Side-chain swaps in a nanobody against a TetR family regulator

A loop arginine with two aspartates close by in sequence stood out in the site, which otherwise ran largely over helices, one of them rich in alanine. The target was a bacterial TetR family transcriptional regulator, and the binder was a nanobody. Nothing was measured at the bench: all structures and effects on binding were computed.

Target sequence: MATTENTDLQDTAPQGRIRRENRERILKAAELVFAEAGRAGATMADIAERAGLPKANLHYYFGTKEDLYRAVLDNILRLWLAPIDSLRPDADPAAALTAYVAAKMEASRSRPAASKVFANEILHGAAQVQEFLAKDLRRLVDAKAAVIDGWIAAGRMAPLDARQFLFMIWAVTQHYADFNVQVAALLGRKKLTRSDFDRITREVVRMVLRAAGLPEPPPHP

Starting nanobody: EVQLVESGGRLVRTGGSLRLSCAASGRLSGFFAVGWFRQAPGKEREVVAAIIVNIDLPWHADFVKGRFTISRDNAKNTVYLQMNSLKPEDTAVYYCAANKRASFEADSFAYWGQGTQVTVSS

Backbone model:
Amino acid sequence: MATTENTDLQDTAPQGRIRRENRERILKAAELVFAEAGRAGATMADIAERAGLPKANLHYYFGTKEDLYRAVLDNILRLWLAPIDSLRPDADPAAALTAYVAAKMEASRSRPAASKVFANEILHGAAQVQEFLAKDLRRLVDAKAAVIDGWIAAGRMAPLDARQFLFMIWAVTQHYADFNVQVAALLGRKKLTRSDFDRITREVVRMVLRAAGLPEPPPHP
Amino acid sequence: EVQLVESGGRLVRTGGSLRLSCAASGRLSGFFAVGWFRQAPGKEREVVAAIIVNIDLPWHADFVKGRFTISRDNAKNTVYLQMNSLKPEDTAVYYCAANKRASFEADSFAYWGQGTQVTVSS
Repeated sequence: MATTENTDLQDTAPQGRIRRENRERILKAAELVFAEAGRAGATMADIAERAGLPKANLHYYFGTKEDLYRAVLDNILRLWLAPIDSLRPDADPAAALTAYVAAKMEASRSRPAASKVFANEILHGAAQVQEFLAKDLRRLVDAKAAVIDGWIAAGRMAPLDARQFLFMIWAVTQHYADFNVQVAALLGRKKLTRSDFDRITREVVRMVLRAAGLPEPPPHP
Repeated sequence: EVQLVESGGRLVRTGGSLRLSCAASGRLSGFFAVGWFRQAPGKEREVVAAIIVNIDLPWHADFVKGRFTISRDNAKNTVYLQMNSLKPEDTAVYYCAANKRASFEADSFAYWGQGTQVTVSS
């Protein structure tokens, strides 16, 4: 236990990698547990069990459930916004919106727990994400609304309210994660399959492009 | 890492047809799209068509719409560009490219083939 080892940053690199890997493992487990049980119903014991780690290890990485919940939200928000980068002033509107909607639908298919954690936070008043909403997200929405407004002004897209259009894209794409149990039941499925999502994604893209007065993809055989 | 190798570029007459192939050495799982780009001398590289690989959703630029068709053969790990009704202005080096970011813009593509020359003669 006691050693005379050098403590510089290079000497701790392997331990740093293990710490990062365990942190990621805890975050993944916590995301699932928070999605299933909500913030109030989740326990550090359940998260530790899901992560395959002792509960004491969780407390080493995150002091409280609330600290862990905030870290999960931060991780989700960082990943959730990347697809909107396709909306650029010099992009073709149909190409950009196709890529964006398809990426949002893929997030709903592959990461439904992440979407549910965020949606549940919003539904309960967004206390943990107020600063993000008021500053970072608003700034991003303002910038992307301006891109859409530029497309409209150049005659490259049908007139519409750019902010409401973005909100509608979020609502329609995230529905397939946040309400996936309802969607599956109404389609006569136990669970939406990859094939279901592929078909749905093509339809959602078509509807978004039509709403914008843009060329639609050809029907899939 | 994935490597992309284009083939099929050659000299054709105006009105002719040509099919380009892009063979991928490696898995395309985890990639967002494969695209065909072209670059004529003195011009910027421009996207011709793209296909979102996990859902086989194609997109074609307006200037090739109705003439070019992108498609994918998952079993052969190959993406095709069928080029019909070729015009002299289609003369360019054609590149196959792949990306992991949700965009069809050239700067989102990190994996490029070496290109194949298409020349359309009058």

Residues were numbered sequentially along each chain, not by an antibody scheme. The starting nanobody served as the first working design.

1. I55A shortened a CDR2 isoleucine that lay against target D198 and T201 and made a backbone hydrogen bond to R202. The swap could be thought of as a predicted upgrade to binding, and it was carried forward. Alanine kept T201 and the hydrogen bond, while binder I52 reached target T98 and A102, and binder D56 bonded to target H220. Less bulk probably let the loop settle closer.

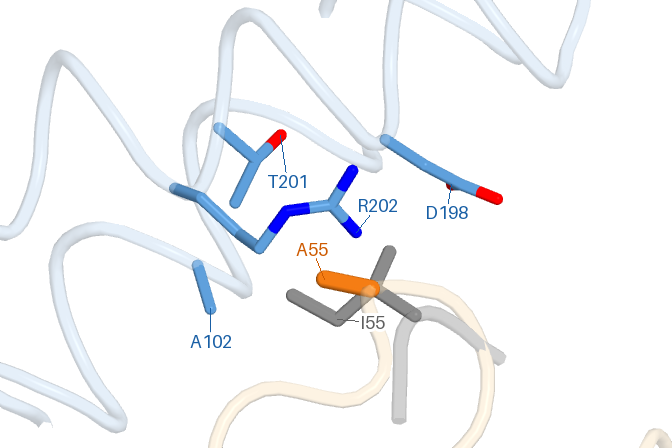
I55A beside target D198, T201 and R202, with the old side chain gray, the new one orange and target residues blue. Each close-up shows one of several predicted models, with close polar atoms joined by dashes; only those that persist from model to model count as bonds in the text.

2. L57I replaced a CDR2 leucine that touched target T98, R202, V205 and P217. For this mutant, the interface was predicted to bind far better, and it became the working design. Isoleucine traded T98 for T201, and binder A55 met target D198, although binder D56 lost H220. Branching nearer the backbone may have fitted this largely nonpolar patch more snugly.

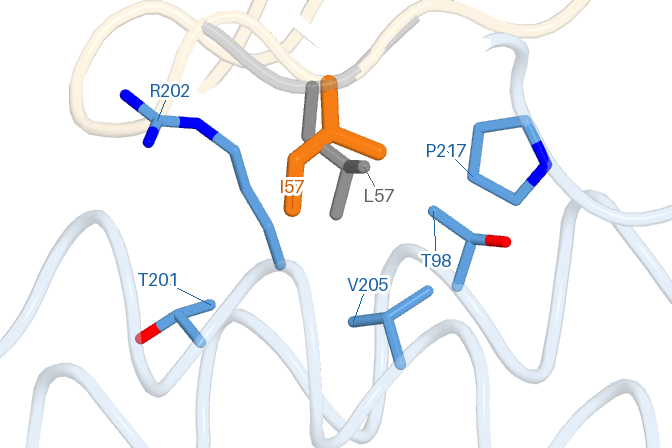
L57I among target T98, T201, R202, V205 and P217.

3. W59L removed a CDR2 tryptophan that hydrogen-bonded to target D92 and covered D92, A94 and A95. With the change made, the computed outcome for binding was a steep decline, so W59 stayed. Leucine reached only A95, and binder A55, I57 and P58 each lost a contact. The site apparently needed the broad indole ring, its hydrogen bond, or both.

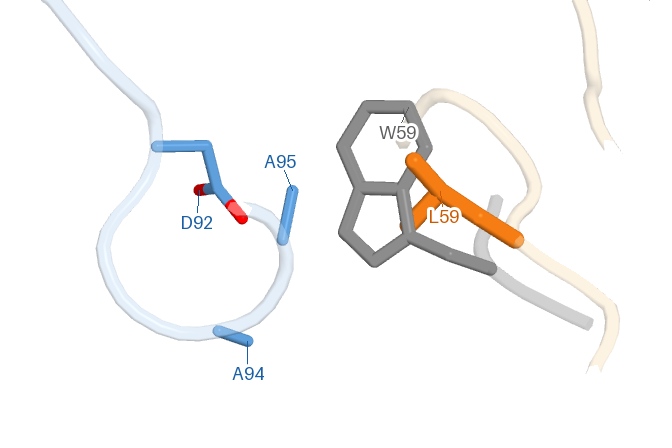
W59L with target D92, A94 and A95.

4. I57Y put an aromatic ring where isoleucine rested on target T201, R202, V205 and P217. Set against the working design, the mutant was inferior in predicted binding and was dropped. Tyrosine bonded to the backbone of target A95 and touched A95, T98 and P217, but the nanobody shifted and its A55 came off D198 and T201. The ring was probably too large for the earlier arrangement.

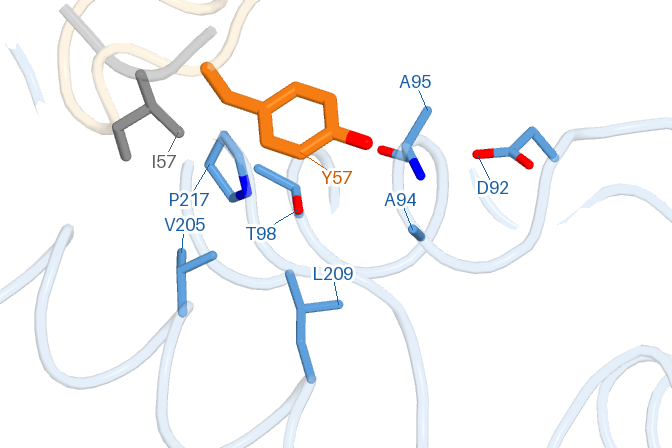
I57Y with target A95, T98, V205 and P217.

5. A102W enlarged the binder's CDR3 alanine, which sat against target P83. Through this swap, modelled affinity fell sharply, and alanine was retained. Tryptophan added target A82 and A103 to the P83 contact, while binder A55 lost D198. The wider reach suggested crowding more than a good fit.

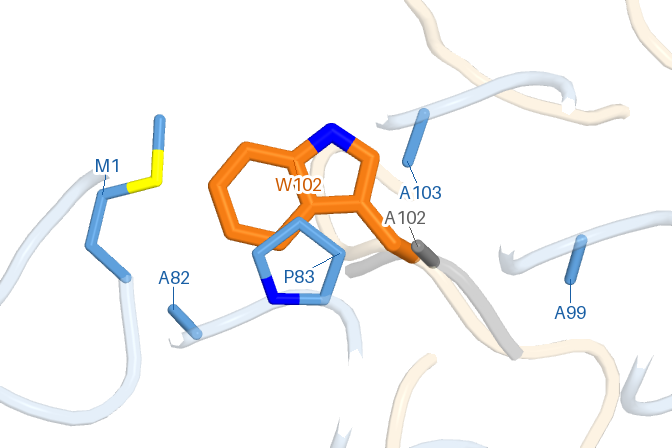
Binder A102W near target A82, P83 and A103.

6. F104L replaced a CDR3 ring lying on target A95 and T98. What it did, basically, was leave predicted binding about as it was, and F104 remained. Leucine held only A95, which suggested that the ring's contact with T98 contributed little.

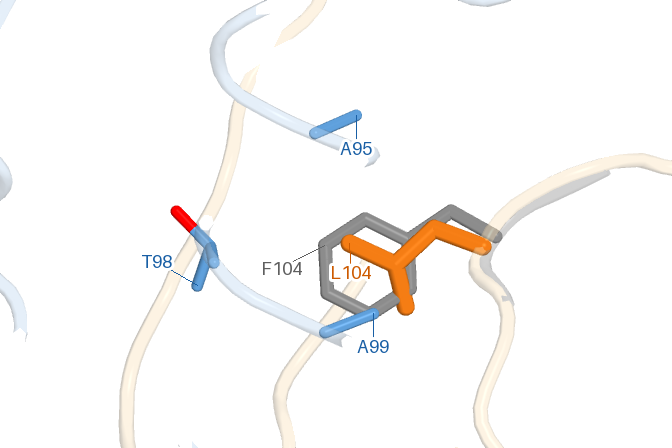
F104L beside target A95, T98 and A99.

7. A102V added two methyl groups to the binder alanine facing target P83. It amounted to a large downgrade in predicted binding and was discarded. Valine touched target P83, A99 and A103, while binder F32 lost the target's A102. Since valine and tryptophan both fared badly, there seemed to be room for only a very small side chain.

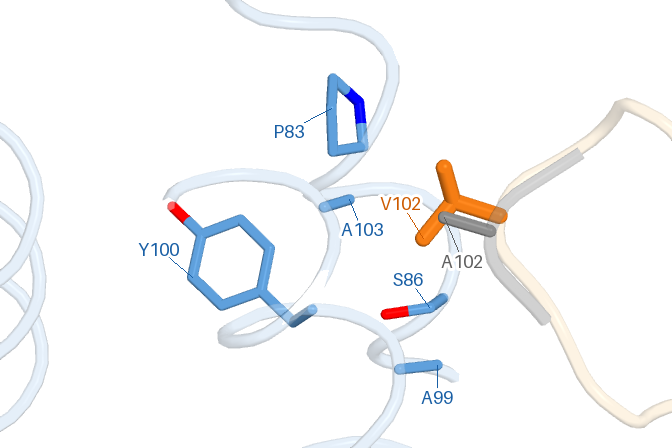
Binder A102V near target P83, A99 and A103.

8. I52M lengthened a CDR2 residue that contacted target T98 and A102. For this mutant, the modelled interface bound far worse, so I52 was kept. Methionine touched only target A102, and binder F32 and P58 lost target A103 and P217, respectively. A flexible, unbranched chain may have supported the surrounding packing less well.

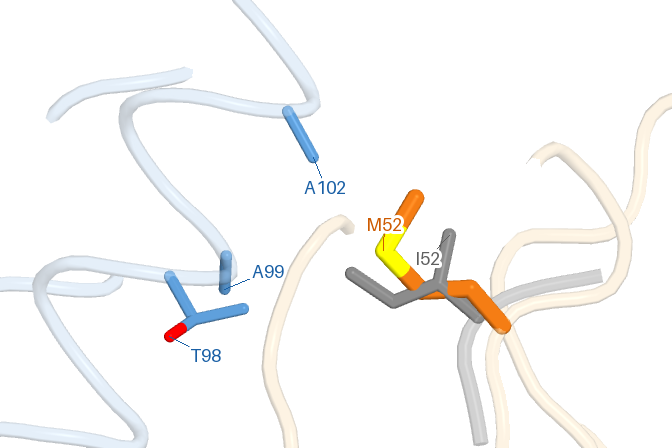
I52M with target T98, A99 and A102.

9. F32M exchanged the CDR1 ring spanning target A99, A102 and A103. The swap was made, and the predicted outcome for binding was no real change, so the working design stood. Methionine kept the latter two alanines, and binder F104 picked up A99. Binder I52, A55 and P58 each lost a contact while D56 regained target H220, so gains and losses may have balanced.

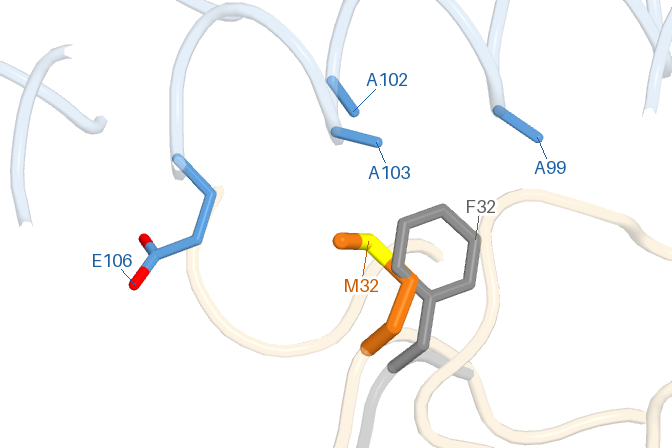
F32M over target A99, A102 and A103.

10. I52F introduced a ring in place of the isoleucine on target T98 and A102. Compared with the working design, its computed binding was far inferior, and it was set aside. Like methionine, phenylalanine retained only target A102. Isoleucine's compact shape likely mattered more than the T98 contact itself, which F32M had also lost without evident cost.

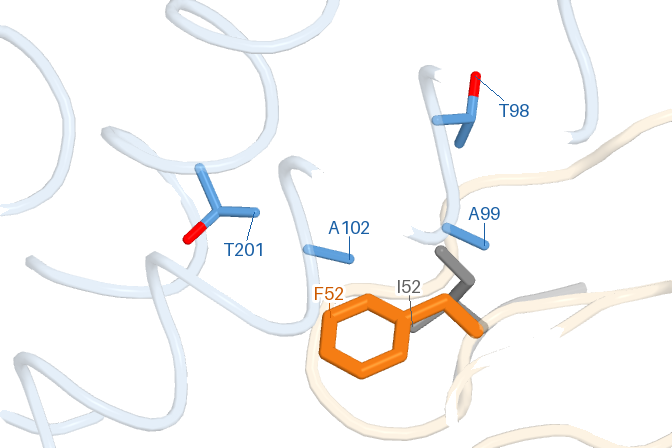
I52F with target T98, A99, A102 and T201.

11. N54S shortened a CDR2 asparagine that hydrogen-bonded to target E106. With the binder modified this way, expected affinity held steady, and the swap was not adopted. Serine lacked the bond and merely grazed target D198. The bond was perhaps worth little because water could satisfy the same groups.

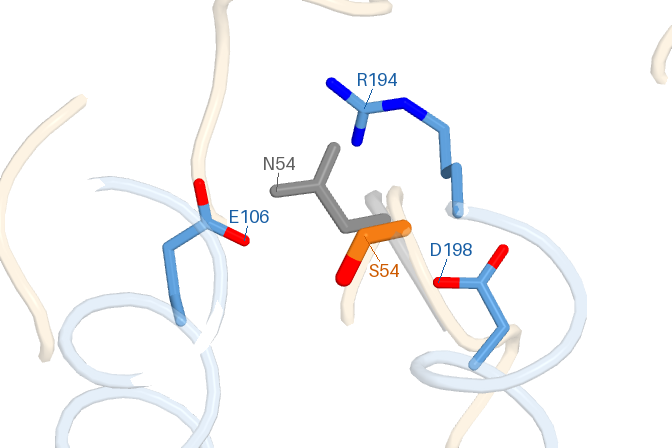
N54S near target E106, R194 and D198.

12. E105M removed the charge from a CDR3 position that leaned on target R88 and A91. In essence, it boosted predicted binding, and it joined the working design. Methionine kept both contacts and added target D90; elsewhere, binder D56 bonded to H220 and binder A55 left D198. Glutamate had formed no salt bridge with R88, so a neutral chain plausibly offered similar packing without repelling the nearby aspartates.

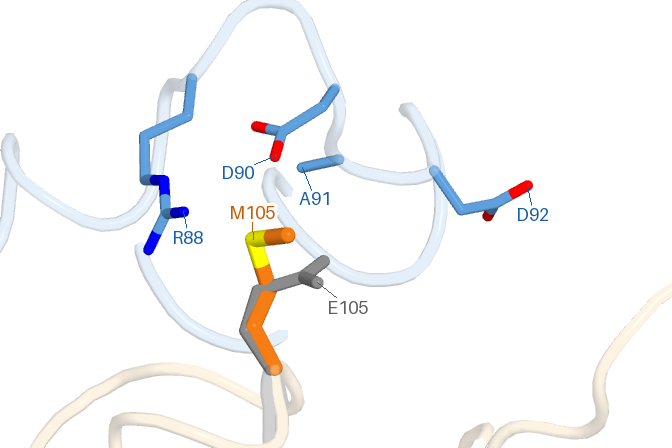
E105M against target R88, D90, A91 and D92.

13. M105P placed proline where methionine stretched across target R88, D90 and A91. It was best read as a major downgrade to modelled binding, and M105 stayed. Proline touched only target D85, while binder P58 and F104 lost target P217 and T98, respectively. Its short ring probably could not span the target loop and may have bent CDR3.

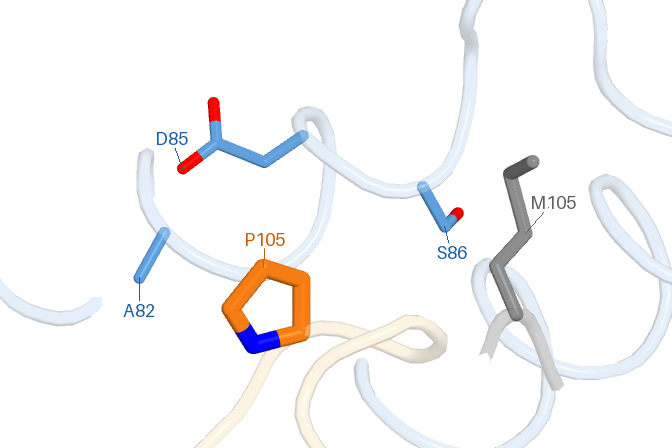
M105P near target A82, D85 and S86, with the old binder laid onto the new pose.

14. D56Q altered a CDR2 aspartate that rested on target H220 and hydrogen-bonded to it. For this mutant, the interface was predicted to bind no differently, and D56 was left in place. Glutamine only brushed H220. That bond had come and gone in earlier mutants regardless of outcome, so it appeared dispensable.

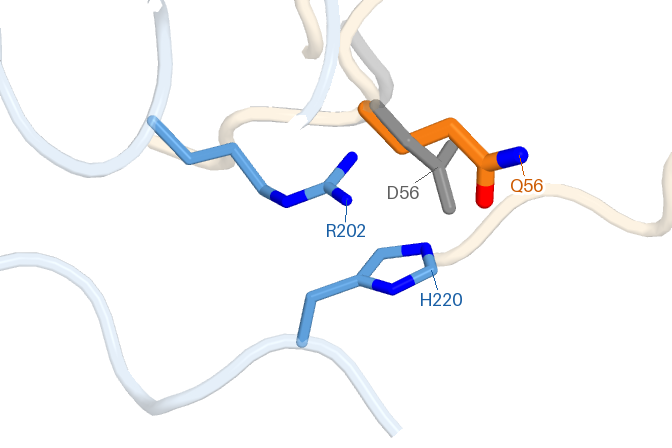
D56Q beside target R202 and H220.

The best design overall was mutant 12, carrying I55A, L57I and E105M. It was predicted to bind far better than the starting nanobody, and its interface was modelled with confidence.

Final nanobody: EVQLVESGGRLVRTGGSLRLSCAASGRLSGFFAVGWFRQAPGKEREVVAAIIVNADIPWHADFVKGRFTISRDNAKNTVYLQMNSLKPEDTAVYYCAANKRASFMADSFAYWGQGTQVTVSS

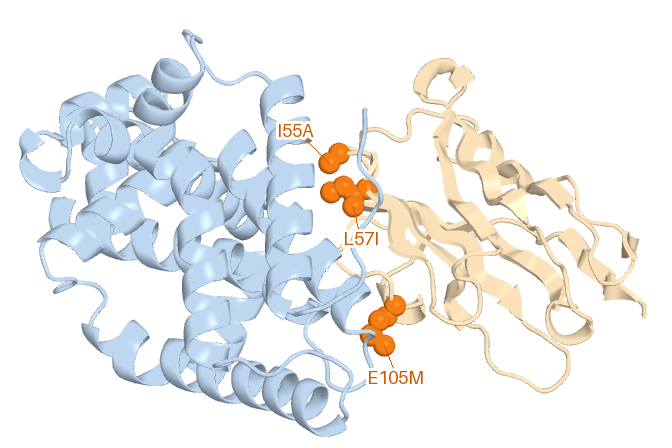
The final complex, with the target pale blue, the binder pale orange and the side chains changed by I55A, L57I and E105M as orange spheres.

Against this target, the predictions favored closely sized, mostly nonpolar side chains. CDR2 carried much of the interface: isoleucine at 52 by target A102, a small alanine at 55 by T201, isoleucine at 57 against T201, R202, V205 and P217, and tryptophan at 59 over D92, A94 and A95. In CDR3 they favored alanine at 102 facing target P83 and a long, uncharged methionine at 105 along the loop bearing target R88, whose salt bridge to binder D107 was present but never tested. Binder positions 32, 54, 56 and 104 each tolerated the one swap tried. The changes to avoid, by these predictions, were added bulk at 102, a longer or aromatic chain at 52, tyrosine at 57, leucine in place of W59, and proline at 105.